A binder for this site on the mycothiol-dependent maleylpyruvate isomerase metal-binding domain-containing protein from Beutenbergiaceae faces a chemically mixed surface. Its helices and loops place nonpolar side chains beside histidines, hydroxyls and carboxylates, and any polar group that gets buried needs a partner to replace the water it loses.

Target sequence: MSADDDLRTGPRADLVAALRAARPTDPTLCEGWEARHLAAHVVLRERRPVQVALSMARSVDPTAGLADGARDAEGYARLVDQVEEGPSRLSPLEWAPVANVVEFLVHAADVRRGNGLPETQAELPEHLTTAVWRSVRPMATLRYRRSAARGGVGLVLVSPLARAVLARGERSAVLSGTPLELALWVSGRERASLATVEGPDDAVAAFLAAHTDLPPHLR

Starting nanobody (VHH): EVQLVESGGRLVRTGGSLRLSCAASGITSSMLTYGWFRQAPGKEREVVAAILPLYGIMWHADFVKGRFTISRDNAKNTVYLQMNSLKPEDTAVYYCAASRQYSFSERYYDYWGQGTQVTVSS

This is the structural model for those sequences.
């Protein structure tokens, strides 16, 4: 399989594998969402307008309807099959699956780490790790630049791939980890991330305070 | 994050009309549903109407069908609730809310406005 083909299909397959290993009622890192709710979210988010329209016409909640039908193992398996099938051929999102790389990989971790604890997982292929790195850098920059600049605290991301200075300051907080662990950390899943924050005490405290005040991302 | 600010609630007579507005700001691109909810004194909060901006699909609770209409101005990121033929039982605090899911169930709404009071007199 080429790297381009795997960018297209690998992250979805990873989420499907996580969902199949879980029970429908297992918690996820998305507060209030069990595995079945996360699966329903993915199916509906991939623009299934006929299914949504039919549900709305019958006054059936599209998300709750799918999730309620997936409480038992058989219904859940059918729902996860829909996640695997992906968007309909009529959906424009079918033609831009690369935009979903980070979302699918983070959601796979949401399922696997649903107890709220970090865990070691197999390393991602280099092309996926690179794609996540390319996405997490601008995401972190937008989230943190203003708070770091306001306090005069620098912020640096460090991964095995590279270092990125997101904000300059006399003292810097350094957030370190693989690109996936960094994505988990900056998206509000820090308790379940293996990424670490280091630096002078005042810089770290300022960064953590700023981070805690921001809402979760990628839900 | 998404911020929601309601406006337009006031006192109206039975049979009257009123339009509520909800201005949405912030990172709205991940919001799949906007909804209007209401809570009368001593009662549970209930969904009134919902709109899915991507598809233009609107849903209204049975108790308001034909009287209330949800709509959205995409350019202004503003959601409206047009309320016609108002009754005293429509008296409530009305809340605008946003969800990252296609839903009209309160449990899936993460962002809420402060509420606006609608009072319908005899």

Residues are numbered sequentially along each chain, without an antibody numbering scheme. Each round makes one substitution in the template, the best design so far. All structures and outcomes are predictions, and no binding has been measured.

## Round 1: Y55R

Binder Y55, in CDR2, lies against target P49 and V52 and hydrogen-bonds to the backbone of target R48. The model says Y55R greatly weakens the interface. No reliable binding geometry emerges, perhaps because a flexible, charged chain is a poor replacement for a ring on this nonpolar patch.

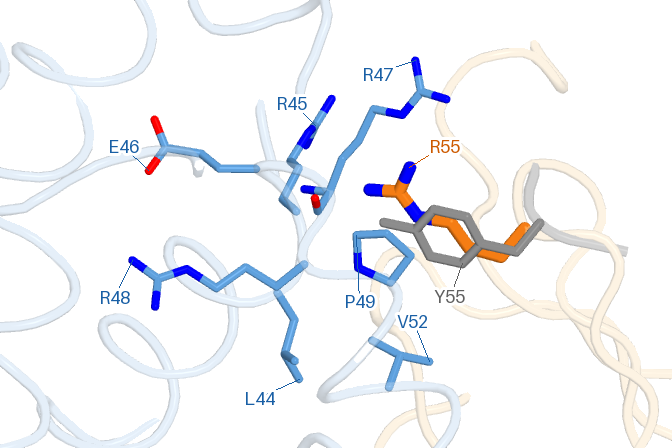
Y55R overlaid on the template pose near target R48, P49 and V52, with the old side chain gray, the new one orange and target residues blue. Only one of the repeated predictions is pictured each time, with dashes for its possible hydrogen bonds; the description keeps to bonds found in a majority of the models.

## Round 2: Y111A

Binder Y111, in CDR3, has no persistent contact with the target. The Y111A variant's predicted binding is stronger than the template's. Alanine makes no lasting contact either, so contacts do not explain the gain. Y111A enters the template.

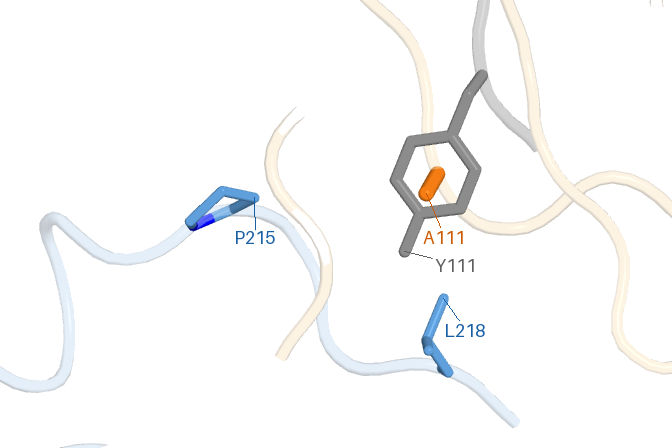
Y111A with target P215 and L218.

## Round 3: Y108D

Binder Y108, in CDR3, rests against target H37, T63 and A64. The Y108D variant's predicted affinity sinks far below the template's, and its placement becomes uncertain. Aspartate is probably too short to cover this surface, and its charge is costly to remove from water.

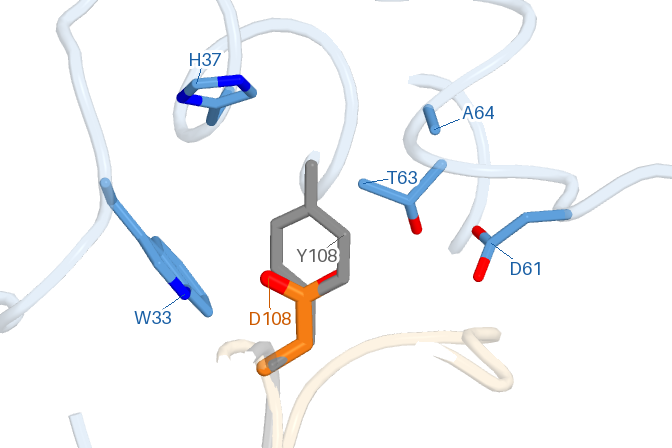
Y108D overlaid on the template pose near target H37, T63 and A64.

## Round 4: R100W

Binder R100, in CDR3, touches target W33 and L218. When R100W is introduced, modelled binding is severely weakened, leaving no well-defined complex. Arginine's slender chain can bend along nonpolar neighbours, whereas a rigid indole may not fit the same space.

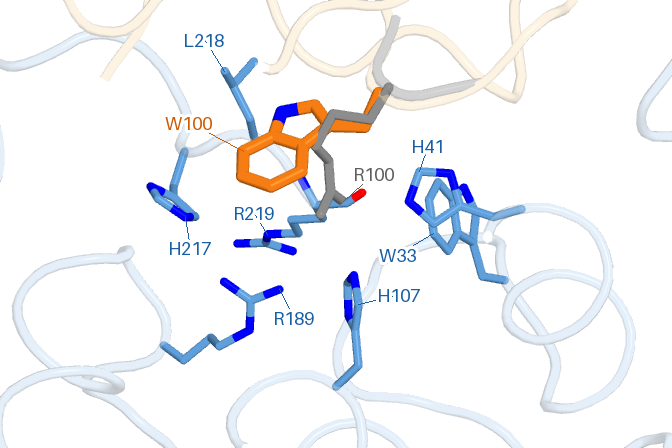
R100W overlaid on the template pose near target W33, H41 and L218.

## Round 5: S103N

Binder S103, in CDR3, hydrogen-bonds to target D61. With S103N, predicted binding suffers badly, and the nanobody cannot be placed with confidence. Asparagine can also donate hydrogen bonds, so the likely difficulty is its greater size and different geometry.

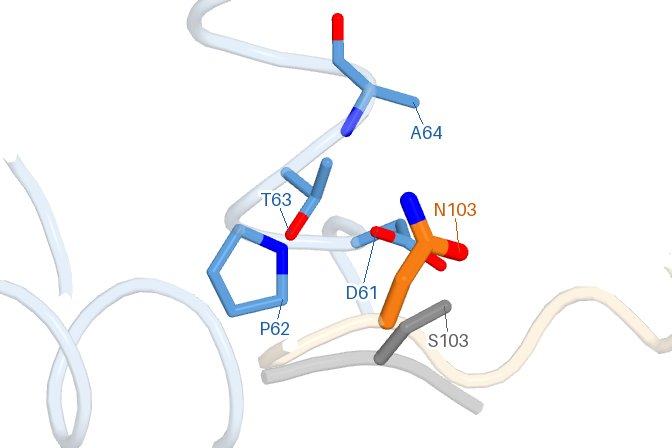
S103N overlaid on the template pose near target D61, P62 and T63.

## Round 6: Y108T

Threonine keeps a hydroxyl but removes the binder ring that meets target H37, T63 and A64. According to the model, Y108T weakens the interface sharply. No dependable arrangement is found, plausibly because the short, branched side chain cannot reach that surface.

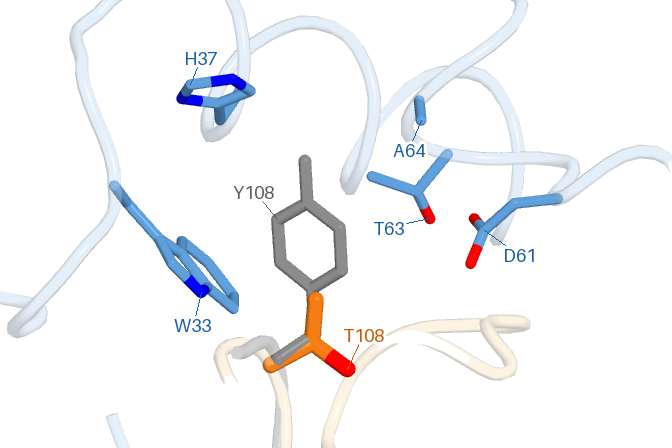
Y108T overlaid on the template pose near target H37, T63 and A64.

## Round 7: Y55R

This substitution recurs in the template carrying Y111A, where binder Y55 contacts target P49. Here the Y55R variant's computed binding is again far weaker than the template's, with no settled orientation. The agreement between backgrounds suggests that arginine itself is ill suited to this patch.

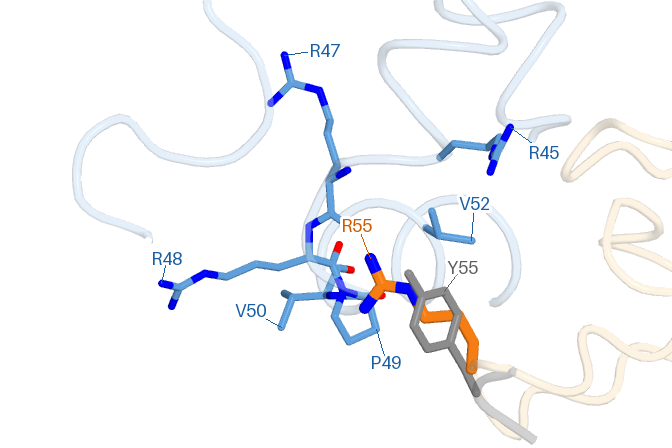
Y55R overlaid on the template pose near target R48, P49 and V52.

## Round 8: Y108M

Methionine puts a flexible thioether chain in place of the binder ring lying across target H37, T63 and A64. The Y108M variant's affinity is expected to stay about level with the template's. M108 retains only the contact with H37, which suggests that a long, largely nonpolar side chain can suffice without being aromatic. The template keeps tyrosine.

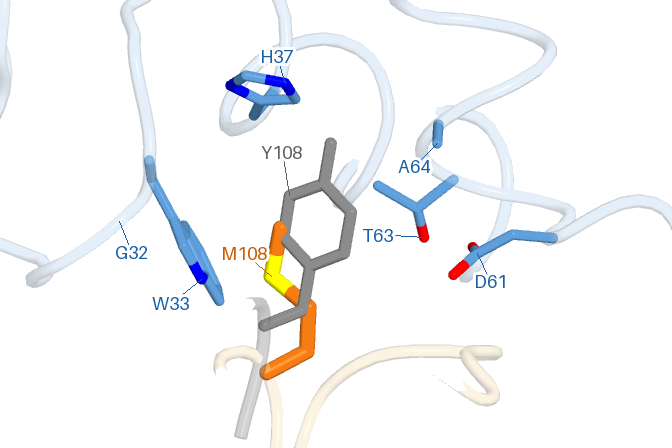
Y108M with target H37, T63 and A64.

## Round 9: Y108G

Glycine removes the whole binder side chain that covers target H37, T63 and A64. When Y108G is introduced, predicted binding is greatly weakened, and no clear binding mode remains. Lost reach toward H37 is again a likely cause, possibly compounded by a looser backbone.

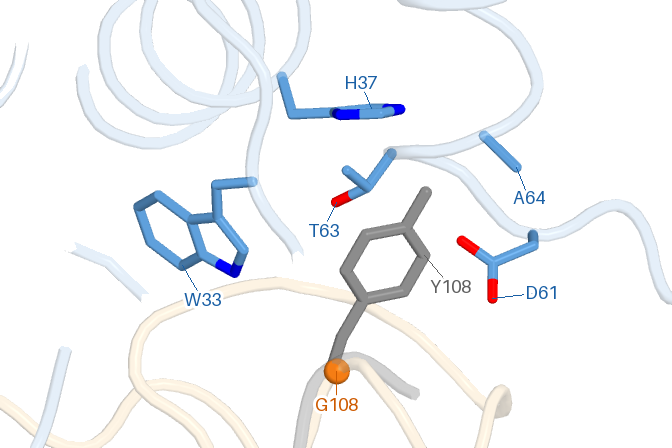
Y108G overlaid on the template pose near target H37, T63 and A64.

## Round 10: S103M

Methionine replaces the binder serine that hydrogen-bonds to target D61. In the case of S103M, computed binding suffers heavily, and the complex is poorly defined. Methionine offers the carboxylate no side-chain donor and, like asparagine, may simply be too large.

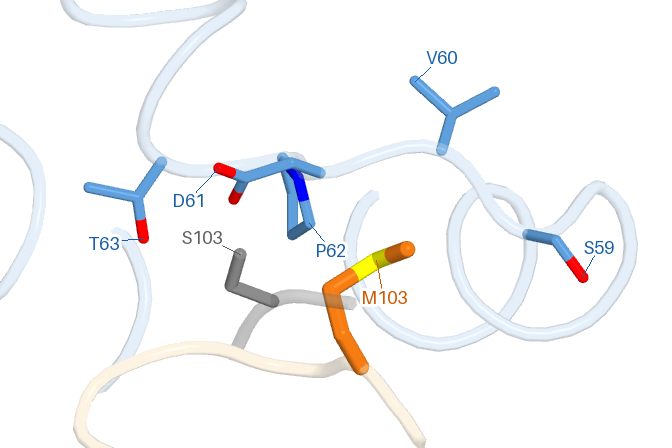
S103M with target V60, D61 and P62.

## Round 11: D110Y

Binder D110, in CDR3, has no stable partner on the target. The model indicates that D110Y weakens the interface drastically. It yields no trustworthy placement, and direct contacts cannot account for the loss. An effect on the shape of CDR3 is one possibility.

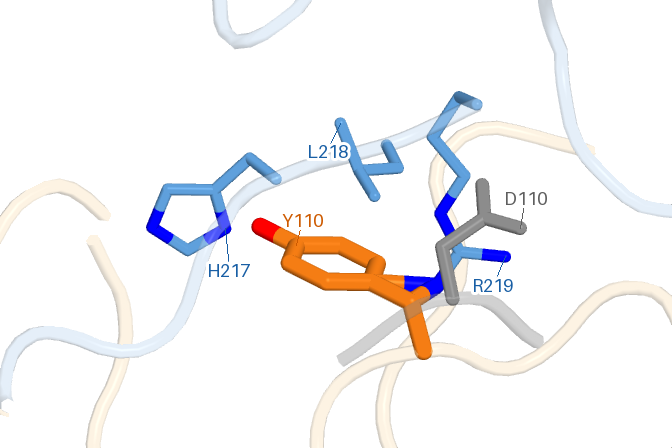
D110Y with target H217, L218 and R219.

## Round 12: F104Y

Binder F104, in CDR3, nestles against target M56, S59, V60 and D61, and its backbone hydrogen-bonds to D61. For the F104Y variant, predicted binding is far weaker than the template's, with no convincing bound geometry. Tyrosine adds only a hydroxyl, so the ring's tip probably lacks either spare room or a polar partner.

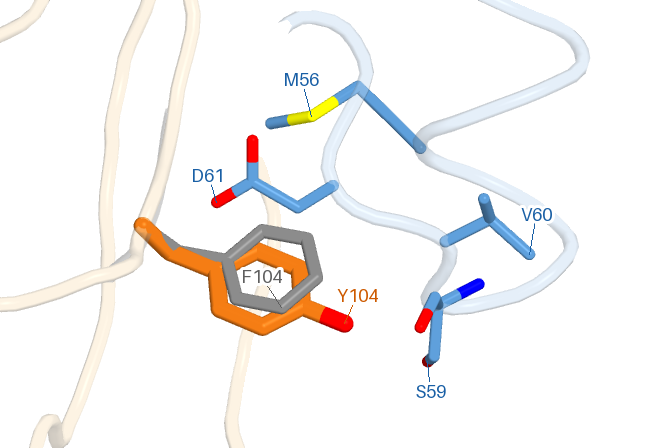
F104Y overlaid on the template pose near target M56, S59, V60 and D61.

## Round 13: Y102K

Binder Y102, in CDR3, sits against target L44, V52 and P62, while its backbone hydrogen-bonds to target T63. The Y102K variant's modelled affinity falls far below the template's, and its position is unresolved. Lysine could form the same backbone bonds, so the loss likely comes from trading a broad ring for a charge among nonpolar neighbours.

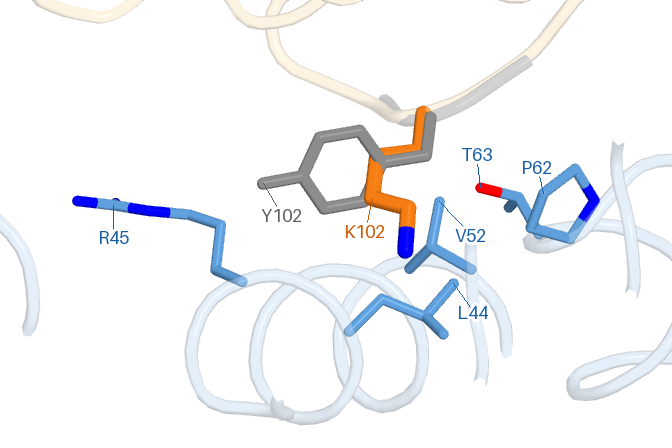
Y102K overlaid on the template pose near target L44, V52, P62 and T63.

## Round 14: M31N

Binder M31, in CDR1, makes no sustained contact with the target. When M31N is introduced, predicted binding improves. N31 only grazes target R219, and binder Y102 loses its contact with target P62. These changes hardly explain the gain, though a polar amide may suit a peripheral position better than methionine does. M31N joins Y111A in the template.

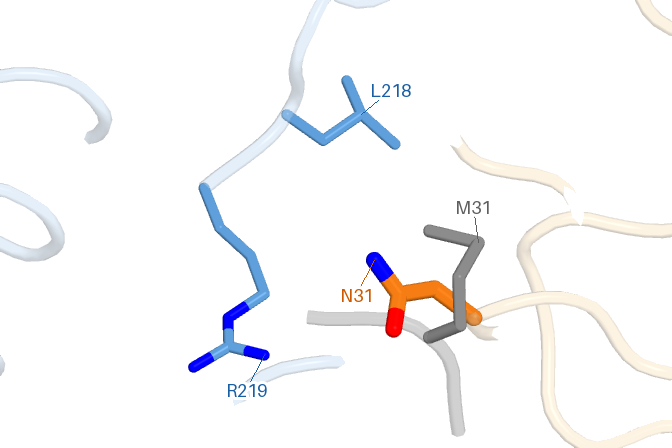
M31N with target L218 and R219.

## Round 15: Y55F

Phenylalanine keeps the binder ring that touches target P49 but drops its hydroxyl. With Y55F, computed binding improves. F55 still meets P49, binder L54 gains contact with target P49 and V52, and binder Y102 regains target P62. Removing the hydroxyl may let CDR2 settle more closely onto the nonpolar patch, a reading that also fits the arginine results. Y55F is carried forward.

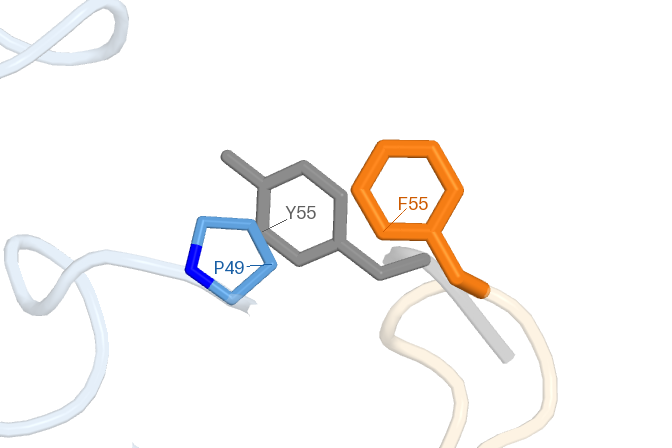
Y55F with target P49.

## The resulting design

The best design overall is M31N/Y55F/Y111A. Its predicted binding is far better than that of the starting nanobody, and its interface is modelled with confidence.

Final sequence: EVQLVESGGRLVRTGGSLRLSCAASGITSSNLTYGWFRQAPGKEREVVAAILPLFGIMWHADFVKGRFTISRDNAKNTVYLQMNSLKPEDTAVYYCAASRQYSFSERYYDAWGQGTQVTVSS

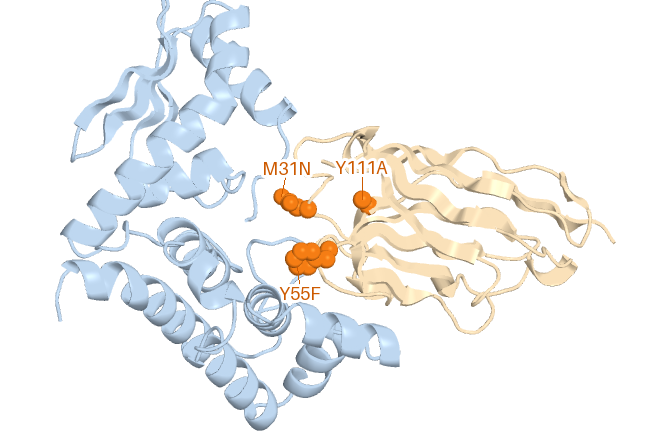
The whole final complex, with the target pale blue, the binder pale orange and the M31N/Y55F/Y111A side chains as orange spheres.

## What this target asks of a binder

The predictions favor a CDR3 that follows the target segment from S59 to A64 closely. Binder Y102 lays a ring against target L44 and P62, while binder F104 presents a ring without a hydroxyl to target M56 and V60. Binder S103 and S105 hydrogen-bond to target D61, and binder Q101 and the Y102 backbone do so to target T63. Binder position 108 needs enough nonpolar length to reach target H37, which tyrosine or methionine supplies. At binder position 100, arginine lies along target W33 and bonds to the backbone of target E31.

In CDR2, the predictions favor a nonpolar face, with phenylalanine preferred at position 55 beside target P49. Binder L52, L54, I57 and W59 extend this face over target V52, A53 and M56, although no round varies them. Outside the main contacts, asparagine is favored at binder position 31 and alanine at 111, for reasons that remain unclear.

The binder changes to avoid, on these predictions, are positive charge at 55 or 102, short side chains or glycine at 108, enlargement of S103, a hydroxyl on F104, and tryptophan at 100. Tyrosine at 110 is also disfavored, a reminder that a residue without lasting target contacts is not necessarily free to change.